Q: The target is a MORN repeat-containing protein from Archangiaceae.

Target sequence: MTSCKSNEGSGASSHHLSDGSSSFPRNQEPVMTVLPCVHFDELELVVSDDQYMFWKGQPFTGIAVEFFPDGTLQSEVPHVNGIRHGLVRAWHPSGQLRKESNLWYGGLHGYRREWDEQGHLVAEVLGELGIAIAEKRWDEQGRLIKDWHISPTDNLYSTLQICRKKWGQSAPPL

Starting binder sequence: MTLKEFFELNPGLPITVKEIEDDGKTYYIIFVLDRKTPEIKIVVRKASSEEEAIEIIKGFVEAFA

Backbone model:
Amino acid sequence: MTSCKSNEGSGASSHHLSDGSSSFPRNQEPVMTVLPCVHFDELELVVSDDQYMFWKGQPFTGIAVEFFPDGTLQSEVPHVNGIRHGLVRAWHPSGQLRKESNLWYGGLHGYRREWDEQGHLVAEVLGELGIAIAEKRWDEQGRLIKDWHISPTDNLYSTLQICRKKWGQSAPPL
Amino acid sequence: MTLKEFFELNPGLPITVKEIEDDGKTYYIIFVLDRKTPEIKIVVRKASSEEEAIEIIKGFVEAFA
Repeated sequence: MTSCKSNEGSGASSHHLSDGSSSFPRNQEPVMTVLPCVHFDELELVVSDDQYMFWKGQPFTGIAVEFFPDGTLQSEVPHVNGIRHGLVRAWHPSGQLRKESNLWYGGLHGYRREWDEQGHLVAEVLGELGIAIAEKRWDEQGRLIKDWHISPTDNLYSTLQICRKKWGQSAPPL
Repeated sequence: MTLKEFFELNPGLPITVKEIEDDGKTYYIIFVLDRKTPEIKIVVRKASSEEEAIEIIKGFVEAFA
């Protein structure tokens, strides 16, 4: 479950990765059929080798939410073992989608998209393993004002190749 | 100074460093929270030593409030 439409948990977490990094999920996971939807005010930030969100003294797995003062949903931020992971969404006060970001263990992996209050796309960033590899932006008239793609001369290009070699088979296809 | 010692002396920085080995060489991949979208971590640099990583991190901290 990737949305907090009702007071219920979600299916089993899975996986996957074996690594020695404490900022990555464990390769053993408890199975939960229902994931909690929890307000950010109930979470505690614990910083060590990464920024972890804790709930009830444990690394949080579930969806953190915020609401506007009138009670409408402002944001949904999925977490796995304390780390932001999955589809992050945020809305304008009107209820229109404002932002959508695809995260793989905290890093952008897939598209980040932003819309204005009229539903027009204003920004689209493609990330890979935490590295921006393409970006488009539009003005209020829908004219394309930025169209950039990573090239071999960019500083992070060689870093992207190293990250691909290390994590490319672990991360979902773009 | 090691990265471990550095982070013990500077707790709470919004910075994550991942060590990667490639062809017998060790690299340090530096992630920071994105300024415009702080729910996202982005890679800003690759370092070839802990000393270089620390210098990069210090430069990043100095450049942003």

A: All structures and outcomes here are computed predictions about the interface, not measurements.

Q: What does I29->V do? In the starting template, this isoleucine on the binder's second strand rests against target T159.

A: It is predicted to impair binding severely. The variant cannot be placed reliably on the target, so its contacts are unknown. Valine is one carbon smaller and may fall short of the target's helix.

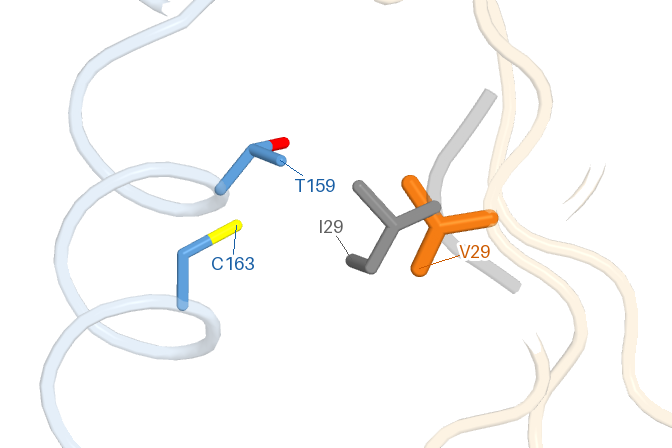
I29->V near target T159 and C163, with the old side chain gray, the new one orange and target residues blue. Dashes in these pictures mark polar contacts in a single prediction; the discussion ignores those that don't recur across predictions.

Q: And I40->M? This binder loop residue lies against target S101, L103, L108 and R112.

A: That is computed to be strongly unfavorable, again with no dependable bound structure. A longer, more flexible side chain may fit this patch poorly.

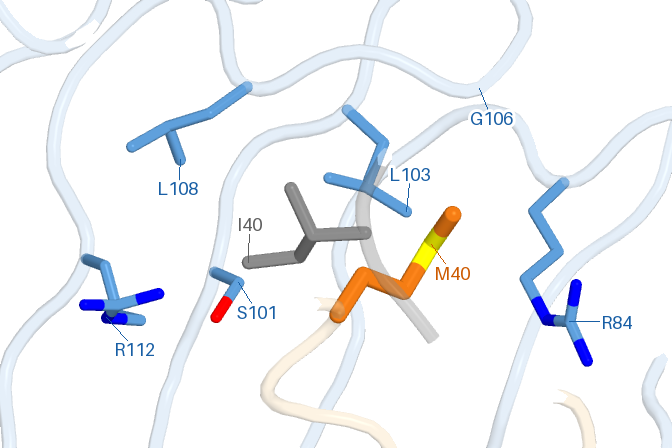
I40->M among target S101, L103, L108 and R112.

Q: What about K18->R with P38->E? Binder K18, on the first strand, hydrogen-bonds to target S23 and touches F24 and W167, while binder loop residue P38 grazes target R84.

A: The pair is predicted to impair binding. Its placement is too uncertain to show why, or which substitution matters.

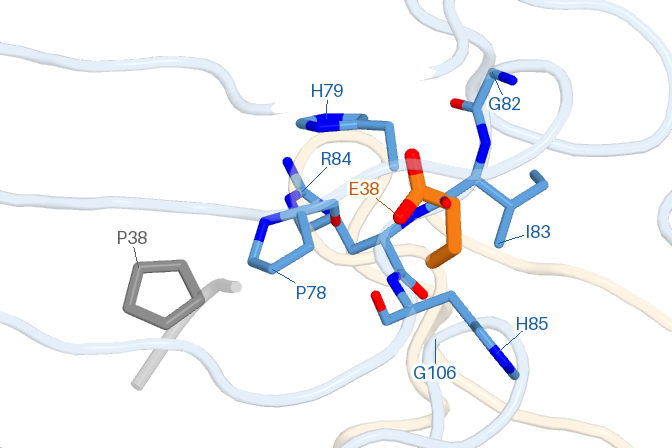
P38->E, laid onto the template's pose, near target I83, R84 and H85.

Q: Binder T16 hydrogen-bonds to target D50, and binder D22, also on the first strand, forms a salt bridge with target K165. How do T16->K and D22->Y fare together?

A: They are computed to be very unfavorable, with no trustworthy pose. Tyrosine cannot keep the salt bridge, a plausible cost, although this variant does not separate the two changes.

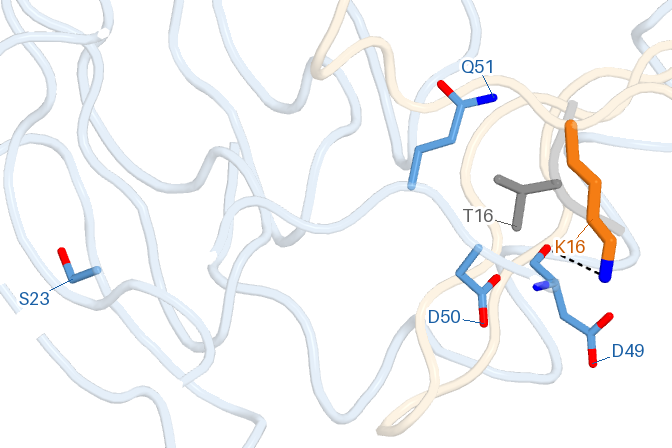
T16->K beside target D49, D50 and Q51.

Q: K41->E reverses a charge in the binder's loop, where the lysine pairs with target D50 and makes a backbone hydrogen bond to target G106. What happens?

A: Binding is predicted to improve, and this variant becomes the template. The binder shifts, and its E41 forms a salt bridge with target R112, hydrogen-bonds to S101 and lies against L103 and L108. Binder I29 also moves from target T159 to W167. The likely benefit is that glutamate offers a carboxylate to the arginine and serine while its carbon stem meets the leucines.

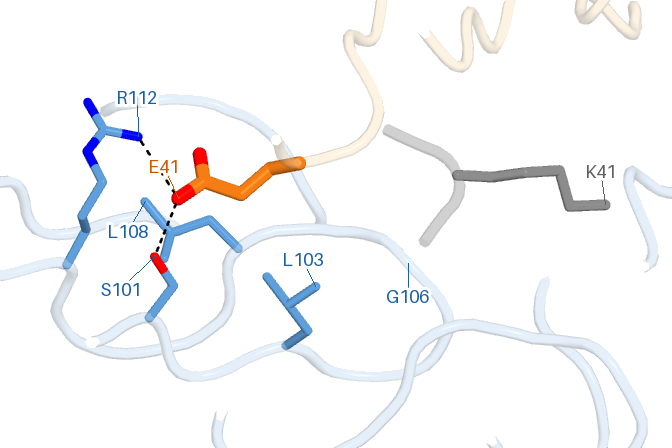
K41->E with target S101, L103, L108 and R112, the old binder laid onto the new pose.

Q: What of L33->W and P38->H in that loop? Binder L33 contacts target Q51 and R84. Binder P38 sits against target F40 and E66, its backbone hydrogen-bonded to R84.

A: Together they are predicted to impair binding greatly. Binder W33 meets target R84 and G106, and binder H38 keeps target F40 and R84. However, the pose moves, and binder I29 loses target W167. The larger rings may displace the binder, though neither can be blamed alone.

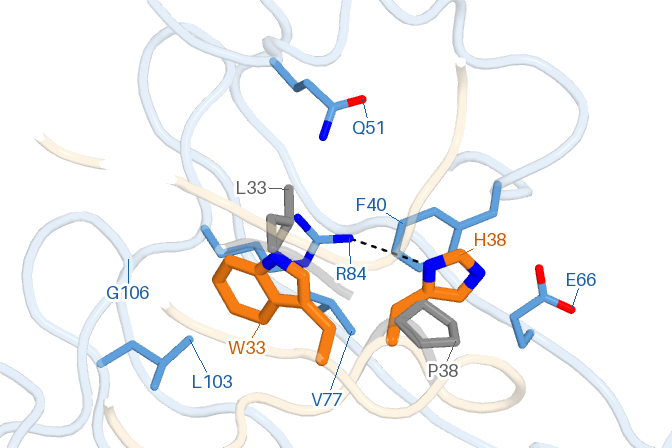
P38->H and L33->W near target F40, Q51, E66, R84 and G106.

Q: How about E39->I with V44->F? Binder loop residue E39 forms a salt bridge with target R98 and touches K99, but lies near the like-charged E66. Binder V44, on the third strand, contacts target G130 and I131.

A: This variant is computed to be unfavorable. In a shifted pose, binder I39 touches target V88, and binder F44 only brushes target L156. Losing either the salt bridge or the small valine's fit could account for it.

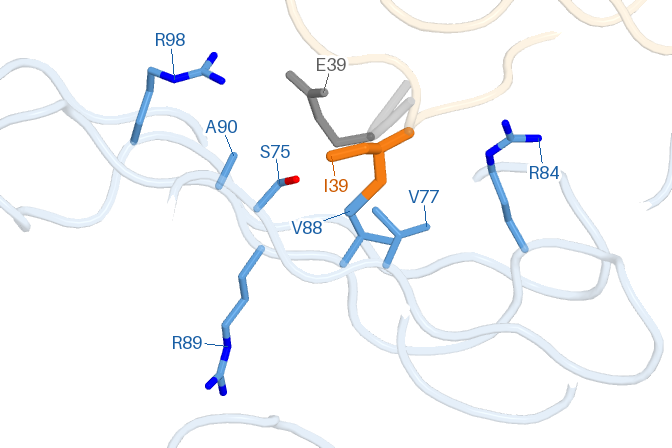
E39->I near target S75, V77, V88 and R98.

Q: Consider I20->V with R35->V. On the binder's first strand, I20 leans on target I162 and K166, while binder R35, in the loop, touches target L45.

A: The combination is predicted to improve binding, and both substitutions join the template. Binder V20 keeps those helix contacts and adds target W167, while binder V35 only skims target F40 and L45. The smaller branched residue may settle better against the helix, but removing the arginine could matter too.

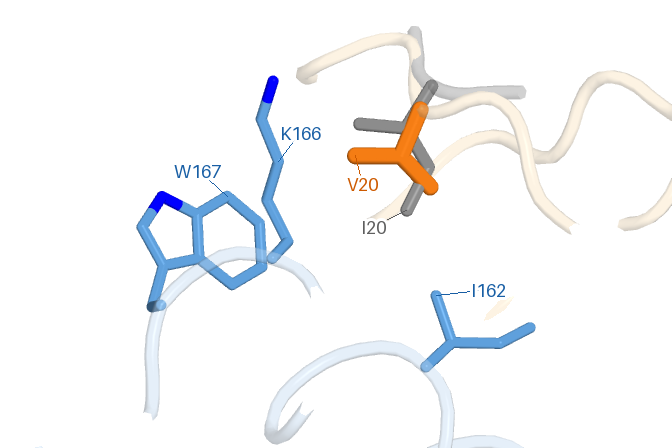
I20->V against target I162, K166 and W167.

Q: What does D23->E do, at a binder loop position with no steady target contact?

A: Predicted binding is essentially unchanged, so the template keeps D23. The longer glutamate forms a salt bridge with target K165, which perhaps adds little because binder D22 already pairs with that lysine.

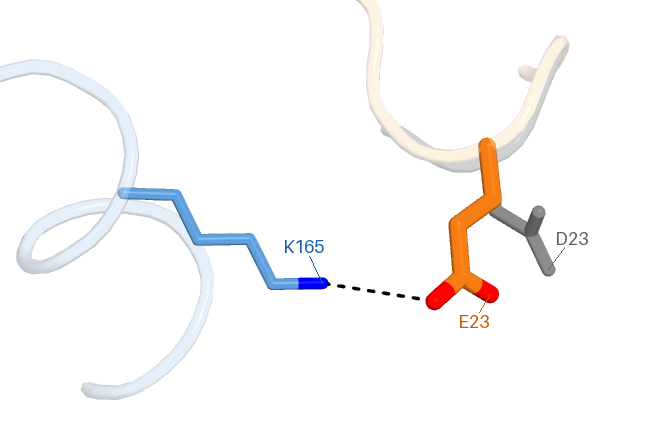
D23->E beside target K165.

Q: And F31->Y with E41->W? Binder F31, on the second strand, touches target W167 and hydrogen-bonds through its backbone to Q51. Binder E41 contacts target L108 and pairs with R112.

A: The computed effect is strongly unfavorable. The binder shifts, leaving its Y31 in faint contact with target L129, G130 and W167, and its W41 against target G106. The lost salt bridge is a likely cause, though the added hydroxyl may also disturb the aromatic packing.

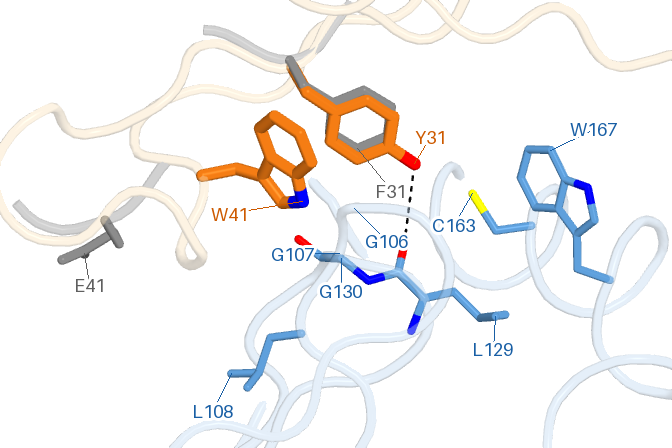
E41->W and F31->Y near target G106, L108, G130 and W167, the old binder laid onto the new pose.

Q: E39->R and R45->D both reverse charges. Binder E39 pairs with target R98, while binder R45, on the third strand, just reaches target L156 and T159. What follows?

A: They are predicted to impair binding sharply. The pose changes, with binder R39 against target F40 and binder D45 hardly meeting target N155 and L156. Arginine is probably unwelcome beside target R98 and K99, but its effect is not isolated.

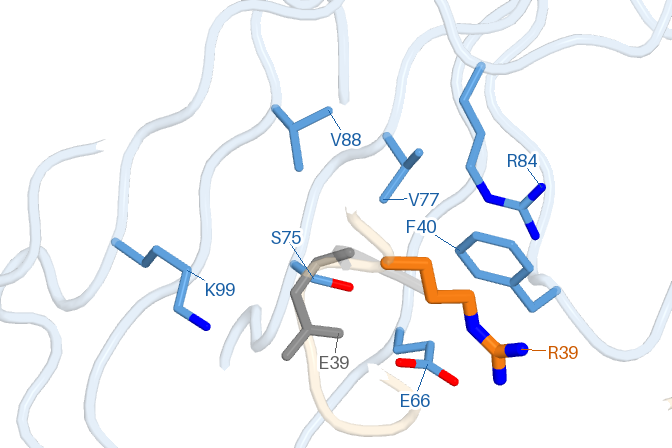
E39->R near target F40, E66, R84 and K99.

Q: What about T37->D with I40->A? In the binder's loop, T37 now grazes target R84, and I40 hydrogen-bonds to it through the backbone.

A: These are computed to be favorable, and both enter the template. Binder D37 and A40 each make a backbone hydrogen bond to target R84. Nearby, binder E39 gains a salt bridge with target K99 and is no longer close to E66. A small residue at 40 may let the loop settle, and aspartate may suit the positive surroundings, but their shares are unknown.

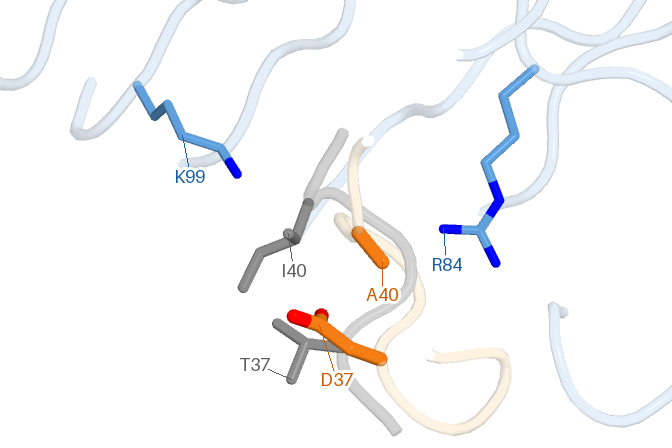
I40->A and T37->D with target R84 and K99.

Q: How do P14->H and E39->Q compare with that template? Binder loop residue P14 makes a backbone hydrogen bond to target Q51, and binder E39 pairs with target R98 and K99.

A: They are predicted to impair binding. Binder H14 still engages target Q51, and binder Q39 hydrogen-bonds to target E66, R98 and K99. Neutral hydrogen bonds may not make up for the salt bridges. That fits the other replacements of binder E39, although each came with a second substitution.

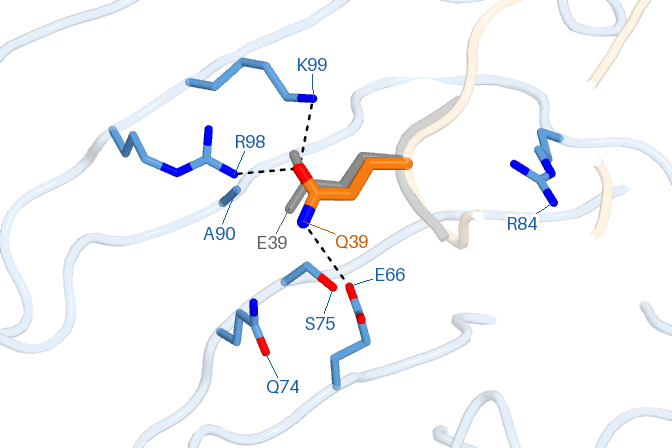
E39->Q among target E66, S75, R98 and K99.

Q: And G12->W with K18->V? Binder loop residue G12 lightly touches target L45 and V47. Binder K18 hydrogen-bonds to the backbone of target D49 and lies against W167.

A: The computed effect is about neutral, and the template stands. Binder W12 only brushes target H16, while binder V18 keeps target W167 and meets S18 and G20. The lysine's hydrogen bond seems dispensable, or the new contacts offset its loss.

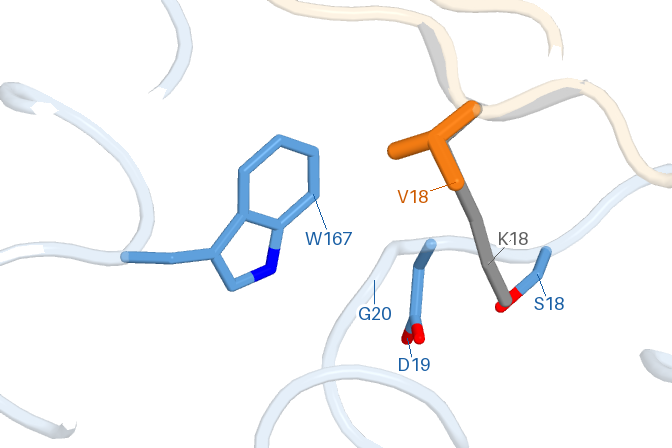
K18->V near target S18, G20 and W167, the old binder laid onto the new pose.

Q: What does I42->P do? This binder loop residue rests on target G106, and their backbones share a hydrogen bond.

A: It is computed to be highly unfavorable. Proline makes only glancing contact with target G106, G107 and L108, and binder I29 loses target W167. Proline has no amide hydrogen to donate and restricts the backbone, which probably explains the missing hydrogen bond.

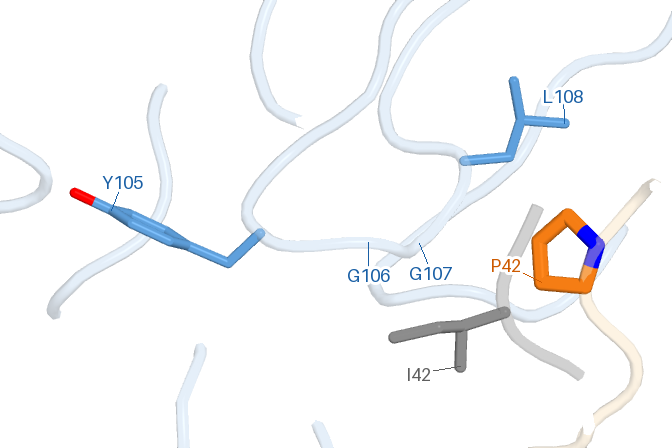
I42->P beside target Y105, G106, G107 and L108.

Q: What about T16->K alone? In this template, the binder's threonine scarcely meets target D49, D50 and Q51.

A: Predicted binding stays about level, so T16 remains. The lysine forms a salt bridge with target D50, perhaps offset by the cost of shedding water and holding a flexible side chain still. This points toward D22->Y as the trouble in the earlier pair, although the template has since changed.

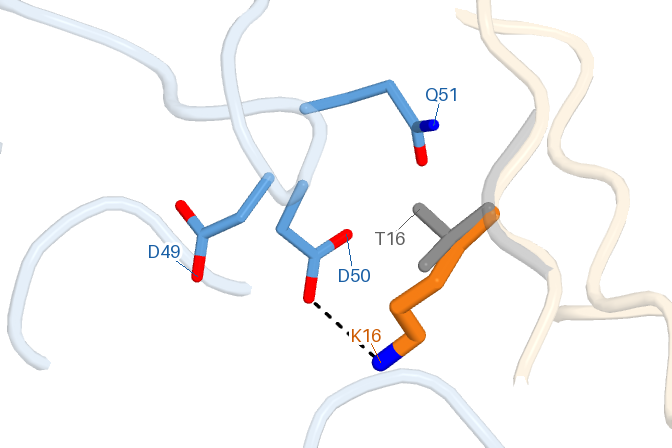
T16->K with target D49, D50 and Q51.

Q: And V20->Q with R45->L? Binder V20 sits against target I162, K166 and W167, while binder R45 grazes target L156 and T159.

A: This pair is predicted to impair binding severely. Binder Q20 hydrogen-bonds to target T159 and keeps I162 but leaves K166 and W167, while binder L45 only skims target L156. Binder D22 also loses its salt bridge with target K165. A polar residue probably suits this largely nonpolar patch poorly, though R45->L may contribute.

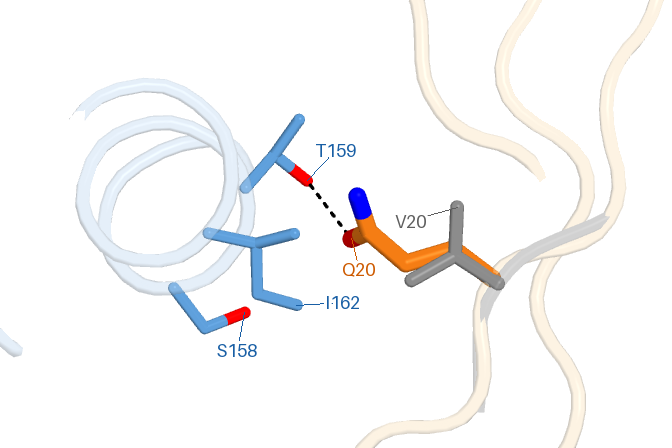
V20->Q near target S158, T159 and I162, the old binder laid onto the new pose.

Q: Which variant ranks best overall?

A: It is the template carrying I20->V, R35->V, T37->D, I40->A and K41->E. Its interface is modelled with confidence, and it is predicted to bind far better than the starting binder.

Its sequence: MTLKEFFELNPGLPITVKEVEDDGKTYYIIFVLDVKDPEAEIVVRKASSEEEAIEIIKGFVEAFA

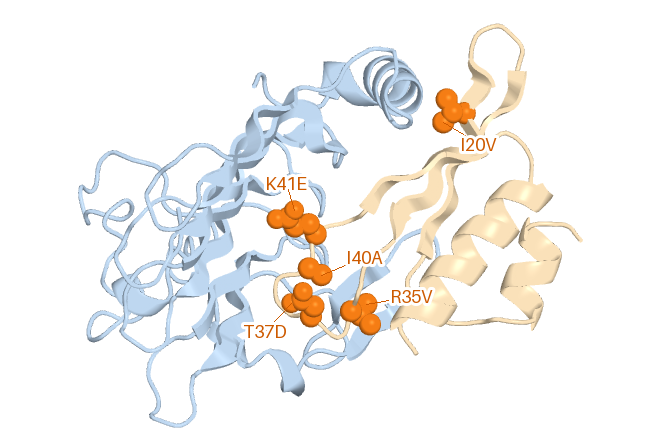
The whole final complex, with the target pale blue, the binder pale orange and side chains that differ from the start as orange spheres.

Q: What does this target want from a binder?

A: The predictions favor an acidic binder loop, with E41 facing target R112 and E39 facing target R98 and K99. The case for E41 is clearest, since it was introduced alone. They also favor binder backbone hydrogen bonds from position 42 to target G106, and from D37, P38 and a small A40 to target R84. Along the target helix bearing I162 and W167, they favor nonpolar binder residues V20, I29 and F31, with binder D22 pairing with target K165.

They disfavor proline at binder position 42 and, in the starting design, valine at 29 or methionine at 40. Paired substitutions also argue, less directly, against losing the acids at 22, 39 or 41, glutamine at 20, and bulky rings at 33, 38 or 44. Extra salt bridges from binder positions 16 or 23 bring no predicted gain.